Side-chain substitutions in a minibinder against a PadR family regulator

A tyrosine on a loop, offering both an aromatic ring and a hydrogen-bonding hydroxyl, was the most distinctive residue of the binding site. It belonged to the target, a PadR family transcriptional regulator from Eubacteriales, and faced a helical minibinder of 71 residues. All structures and binding effects described here were predicted, and none was measured.

Target sequence: MIELIILGFLSYNYPLTLYDIKMAMKKSTEYFASTSQGALHPALVKLNQNGYVKIKEEIKNNRTKKLYSITDAGRERFSELMRQDMGSDKYKSTQLLKMFFFNELSKEEQVHSINTHIMHFQDMEQNLTNIRKEGKVRLDEMGASFKNYKPAKYENDALEFGLAYANFVISWFSDYLKRIEEET

Starting binder sequence: NPLVDKAYRLIKENTPDSVREGFEIANKLMDAFSSEESEGLHSDDDYSRSFFAIRAAQALAKEKGLTLNIK

This is the structural model for those sequences.
């Protein structure tokens, strides 16, 4: 997972610092991928050791600035990963597990648990909506569109799925809340 | 930021010379902005716009058959 993410951002043939990759992940793949930013530096070290990423060091203000670039072998690896069957997504839902044992909770505690879960997905929906809006602003400022800047189209397609998913969760649990509240 | 604004205008003009010049400005901005030490020297918006300008200029250059000078 983290290997695919790193090589994907470097595949645009522009050298990036660790900071650049962290910021790119924060505004995109962190909402879809089950990886942590804590794994980023060890993964870059390993990718460099395997010949997929090269490092150029520059000294700026008495500090070493490391620029990461993809190698030809790294591009072949990225293409291989993009064609590979990664299996099914790992599904984990703490809320469903809690619902399985809701008999342990009072009705008021059940309602609180459901509302808390809805709130988390409302936050996700808001964050993804903001990212989508910022992306459209960037395209408009440049006079660009999804038609003439294809990377933005695919990035937006993933965002739209995330928004649809968040909306489904909110709607399903809102309906479930009504059913629980109708029970005496 | 006047330099970020200039890079955007040049890339939006979308000629071979203007795309190349806009990329050079955006590249210089990225060199200045691409660290935790520089976070106090720019807004998040300036960083994000500079990064997008790089990617947009590369896409336009590829469409035109231009070679951009990367650092």
């Amino acid at each position: 997972m983290i290997e695919l993410i790193i090589l994907g951002f470097l595949s645009y043939n522009y050298p990036l610092t660790l900071y650049d990759i962290k910021m790119a992940m924060k505004k995109s793949t962190e909402y879809f991928a089950s990886t942590s930013q804590g794994a980023l530096h060890p993964a870059l070290v390993k990718l460099n050791q395997n010949g997929y990423v090269k490092i150029k060091e520059e000294i700026k203000n008495n500090r070493t600035k490391k620029l990461y670039s993809i190698t030809d072998a790294g591009r072949e690896r990225f293409s291989e990963l993009m064609r590979q069957d990664m299996g099914s997504d790992k599904y984990k839902s703490t809320q469903l597990l809690k619902m399985f044992f809701f008999n342990e909770l009072s009705k008021e505690e059940q309602v609180h648990s459901i509302n808390t879960h809805i709130m988390h997905f409302q936050d996700m929906e808001q964050n993804l909506t903001n990212i989508r809006k910022e992306g459209k602003v960037r395209l408009d400022e440049m006079g660009a569109s999804f038609k003439n800047y294809k990377p933005a189209k695919y990035e937006n397609d993933a965002l739209e799925f995330g928004l649809a998913y968040a909306n489904f969760v909110i709607s399903w649990f809102s309906d479930y809340l009504k059913r629980i509240e109708e029970e005496t | 930021n006047p330099l970020v604004d200039k890079a955007y205008r040049l890339i939006k003009e979308n000629t071979p010379d203007s795309v190349r010049e806009g990329f050079e400005i955006a590249n210089k901005l990225m060199d200045a902005f691409s660290s935790e030490e520089s976070e106090g020297l720019h807004s998040d918006d300036d960083y994000s716009r500079s990064f997008f300008a790089i990617r947009a200029a590369q896409a336009l250059a590829k469409e035109k058959g231009l070679t951009l000078n990367i650092k």

That tyrosine, target Y14, lay against binder F23, N27, I54 and I70. Elsewhere, the binder's first and fourth helices gathered around target M142. Each candidate was made from, and compared with, the best design so far, called the template. Every substitution was in the binder.

1. D31→P, in helix 2, lowered predicted affinity and was not kept. The aspartate had formed salt bridges and backbone hydrogen bonds with target K60 and K65, whereas proline retained only the backbone bond to K65. Losing the charge pairs, perhaps along with proline's strain on the helix, probably outweighed any relief of repulsion from target E58.

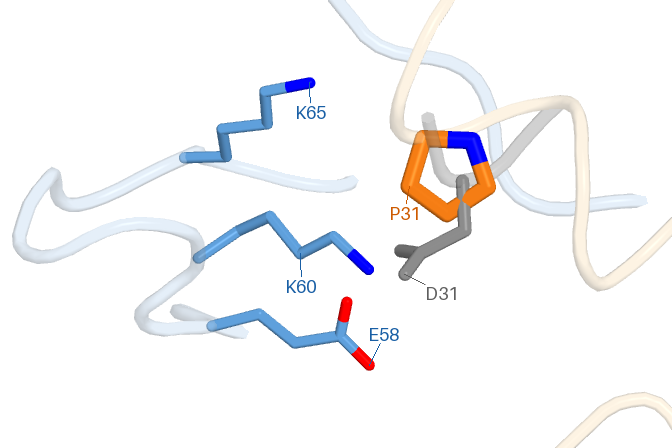
D31→P is shown with the old side chain in gray, the new one in orange, and target E58, K60 and K65 in blue. In every panel, a dashed line is a polar contact in that particular model; the discussion ignores those that don't recur across predictions.

2. K71→T, at the binder's C-terminus, left predicted affinity about the same. Lysine had only grazed target K56 and L67, and threonine found no lasting partner, so there seemed to be little to lose. The template kept K71.

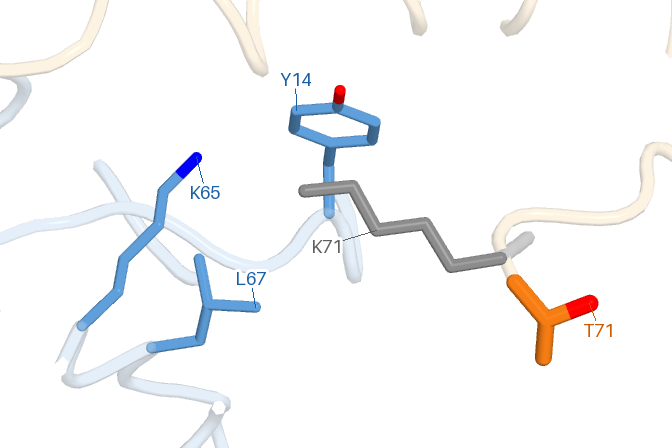
K71→T is shown with target Y14, K65 and L67.

3. With S35→D in a loop and E37→D in helix 3, the candidate was about as likely to bind, by the model, and neither was retained. D35 replaced a glancing contact with target Y19 with a salt bridge to target K60, while D37 preserved the packing and salt bridge with target R63. Charge pairs near water often add little, which may explain the result.

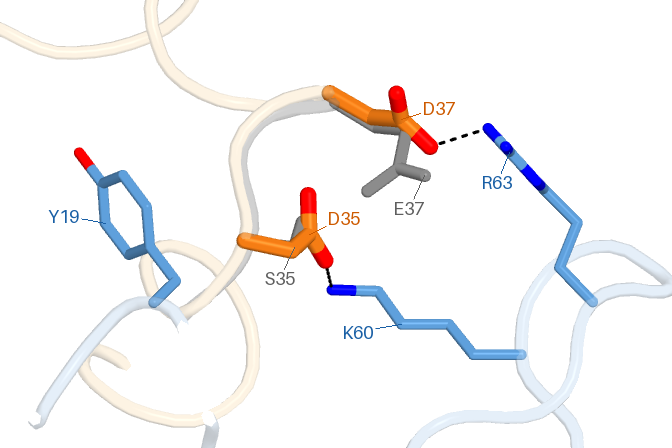
S35→D and E37→D appear with target Y19, K60 and R63.

4. A56→V, in helix 4, was expected to make a stronger binder. Alanine had rested on target M142 alone, but valine also reached target Y149. Binder M30 and F51 gained packing against target Y14 and Y12, respectively. The two extra methyl groups plausibly filled spare room on a nonpolar surface, and V56 entered the template.

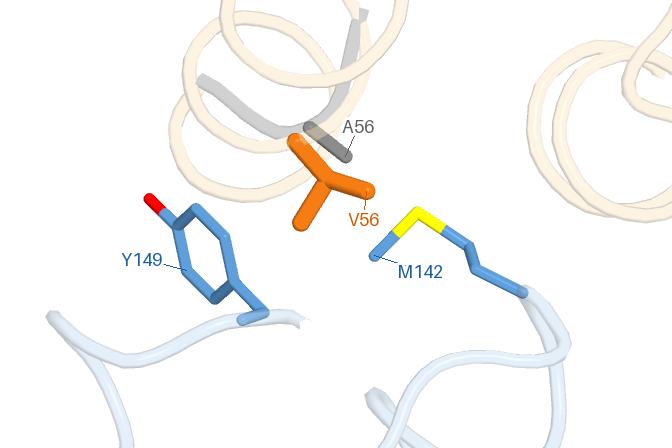
A56→V is drawn beside target M142 and Y149.

5. A53→G and A59→L, both in helix 4, together made no clear difference to predicted affinity. Position 53 still only brushed target M142, and leucine lay on target Y149 as alanine had. Binder S48 gained packing on target R138, but binder Y8 and D45 lost their contacts with that arginine. Opposing effects could have cancelled, and the template stood.

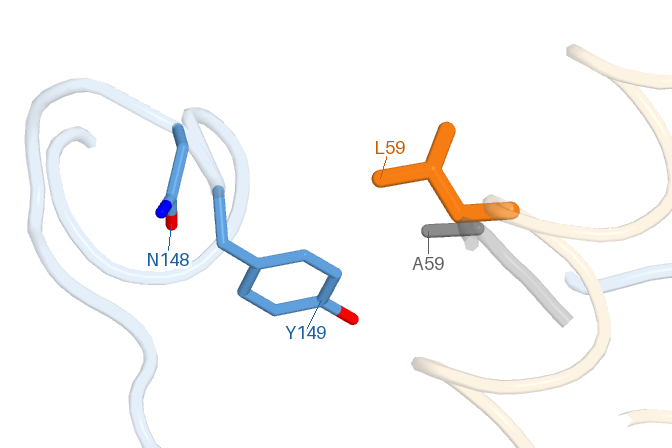
A59→L is shown with target N148 and Y149.

6. Predicted affinity was higher after F52→L, in helix 4, which was carried forward. Phenylalanine had contacted target R138, L139, M142 and Y149. Leucine kept the first three, and binder S48 lost its hydrogen bond to R138. These losses did not explain the gain, although a smaller hydrophobic side chain may have fitted more comfortably.

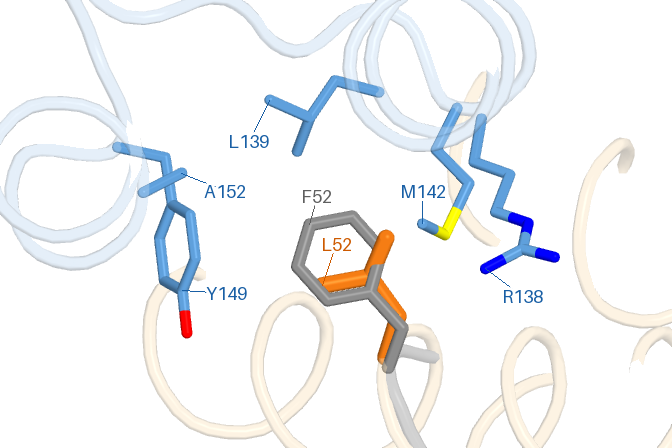
F52→L appears among target R138, L139, M142, Y149 and A152.

7. I70→P, in the terminal loop, was expected to bind about as strongly as the template and was not adopted. Both side chains lay against target Y14 and P15, suggesting that proline's nonpolar ring could do the same job as isoleucine here.

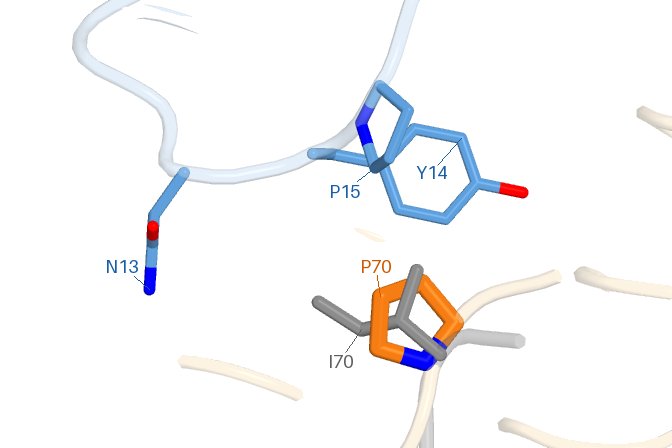
I70→P is drawn with target N13, Y14 and P15.

8. F33→L, in helix 2, left the candidate neither more nor less likely to bind, by the model. Either residue only skimmed target Y19. Binder Y47 gained a hydrogen bond to the backbone of target D20, possibly offset by binder D45 nearing the like charge of target E134. F33 stayed.

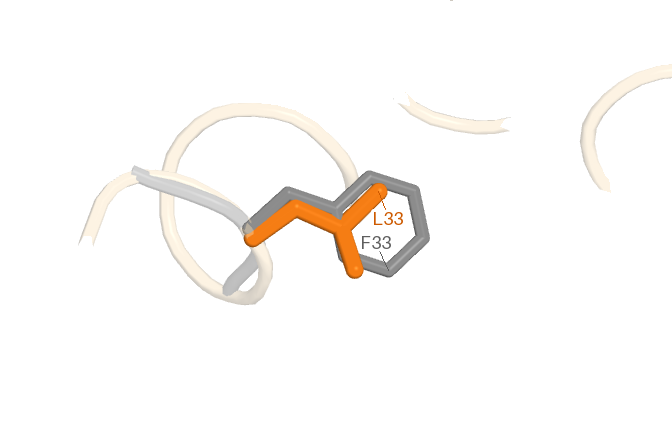
F33→L is shown with no target residue close enough to be drawn.

9. A53→V, in helix 4, was expected to give a weaker binder and was dropped. Like alanine, valine hardly reached target M142. Binder K12 and Q58 gained hydrogen bonds to the target backbone, but binder L52 lost its packing on target L139. The branched side chain may have crowded its neighbours or suited the helix less well, though the contacts did not settle the cause.

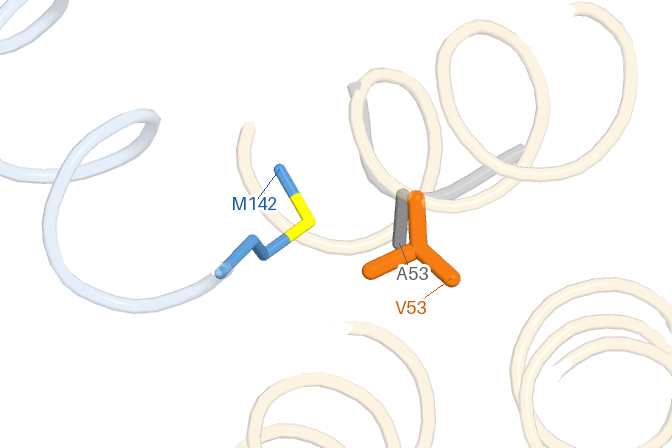
A53→V appears with target M142.

10. F33→W in helix 2 and K71→R at the C-terminus made the candidate more likely to bind, by the model, and both joined the template. Tryptophan stayed peripheral, brushing target D20 as well as Y19. Where lysine had merely grazed target E58, arginine lay against target Y14, P15 and L67, hydrogen-bonded to the P15 backbone and formed a salt bridge with D20, despite the nearby positive charge of target K65. Binder E36 also gained a salt bridge with target K22. Arginine's flat guanidinium group, suited to both packing and hydrogen bonding, offered a plausible explanation, but neither substitution was tested alone, so the gain belonged to the pair.

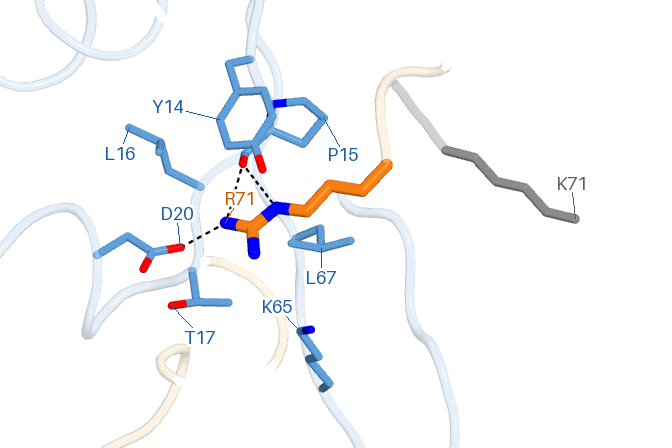
K71→R is shown with target Y14, P15, L16, T17, D20, K65 and L67.

11. Q58→L in helix 4 and L68→F in the terminal loop left predicted affinity essentially level, and neither was kept. Glutamine's hydrogen bonds to the backbone of target Y12 and N13 gave way to leucine's packing against target Y14, possibly an even trade. Position 68 had no persistent contact with the target in either form.

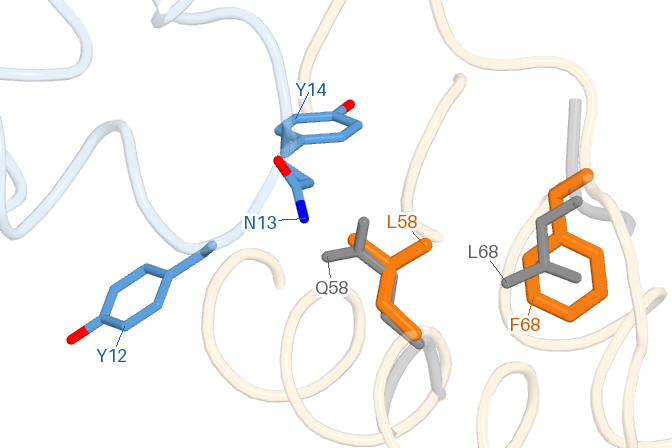
Q58→L and L68→F are drawn with target Y12, N13 and Y14.

12. With I54→F, in helix 4, the candidate was less likely to bind, by the model. Phenylalanine met target Y14 as isoleucine had, but binder F23 lost its packing on that tyrosine, as did binder Y47 on target D20. The larger ring probably crowded an already occupied patch, and the template kept I54.

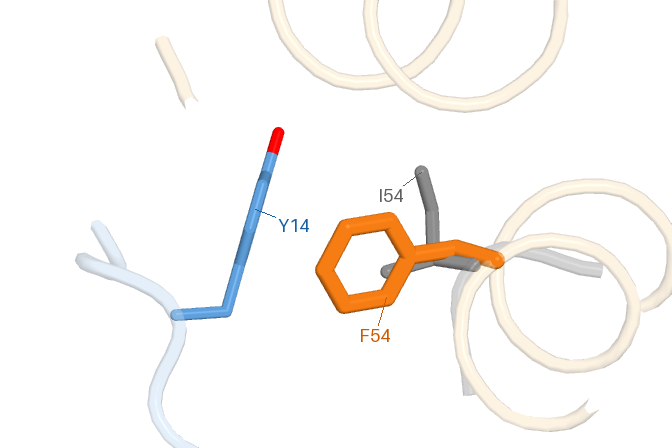
I54→F appears beside target Y14.

13. N27→L, in helix 2, gave lower predicted affinity and was set aside. Asparagine had both touched target Y14 and hydrogen-bonded to it, whereas leucine, similar in shape but nonpolar, could only pack. Binder F23 and M30 also lost contact with Y14, suggesting that the hydrogen bond helped to hold the tyrosine among its hydrophobic neighbours.

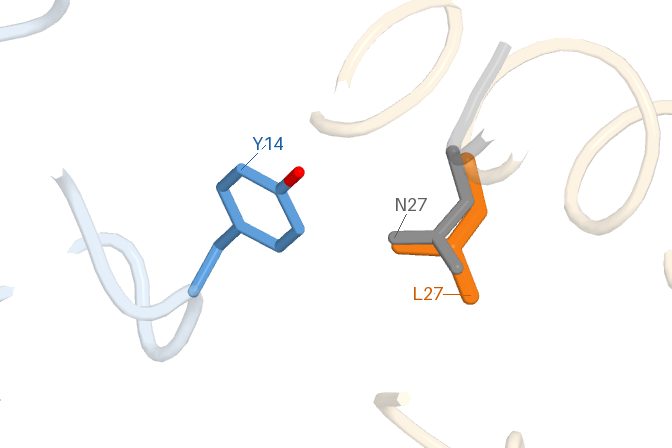
N27→L is shown with target Y14.

14. The candidate carrying H42→Y in a loop and R49→W in helix 4 was expected to be a weaker binder. Histidine's hydrogen bond to target Y19 disappeared, with no stable replacement from tyrosine. Tryptophan lay against target E134, G135 and R138, but gave up arginine's salt bridge to target E141. New salt bridges formed elsewhere, while binder D31 lost its bridge to target K60 and binder S34 its hydrogen bonds to target T17 and K65. The lost polar contacts may have dominated, but neither substitution could be blamed alone, and the template was unchanged.

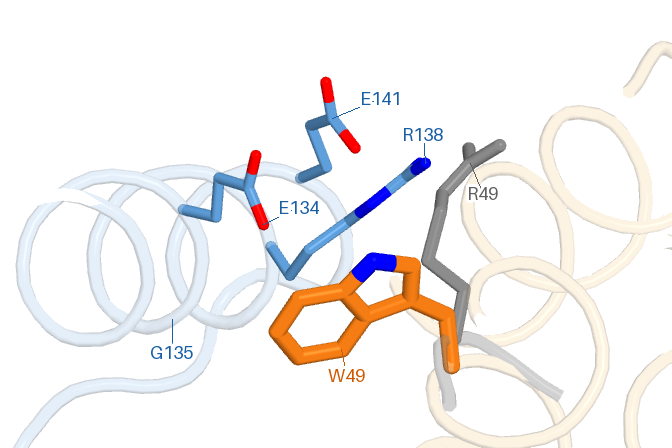
R49→W is drawn with target E134, G135, R138 and E141.

15. Predicted affinity hardly moved with D45→E, in helix 4, which was not retained. Aspartate had formed a salt bridge with target R138 while sitting near the like charge of target E134. The longer glutamate did neither, and binder S48 gained a hydrogen bond to R138, so losses and gains perhaps balanced.

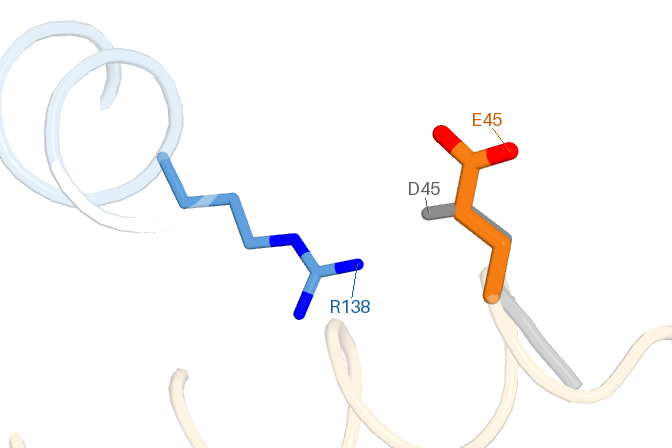
D45→E appears with target R138.

The best design overall was candidate 10, which carried F33→W, F52→L, A56→V and K71→R. Its predicted affinity was far higher than that of the start, and its interface was modelled with confidence.

Final binder sequence: NPLVDKAYRLIKENTPDSVREGFEIANKLMDAWSSEESEGLHSDDDYSRSFLAIRVAQALAKEKGLTLNIR

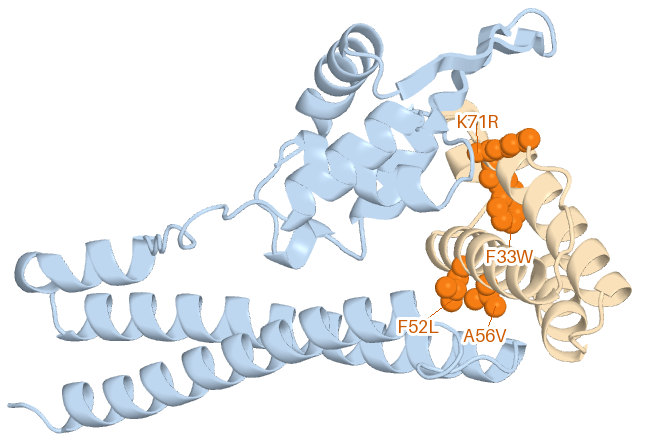
The whole final complex is shown with the target in pale blue, the binder in pale orange, and side chains that differ from the start as orange spheres.

Taken together, the predictions favored two closely fitted hydrophobic patches supported by polar contacts. Around target M142 and Y149, they preferred medium-sized aliphatic side chains, with leucine at binder position 52 and valine at 56. Around target Y14, they favored a hydrogen-bonding asparagine at binder position 27 and isoleucine at 54, accepting either isoleucine or proline at 70. Arginine at 71, reaching target Y14, P15 and D20, was favored in combination with tryptophan at 33, and an acidic residue at 31 suited target K60 and K65.

The changes to avoid, by the model, were proline at binder position 31, valine at 53, a bulky ring at 54, a nonpolar replacement for N27, and the joint exchange of H42 and R49 for large aromatics. Shape and well-placed polar groups appeared to matter more than added bulk.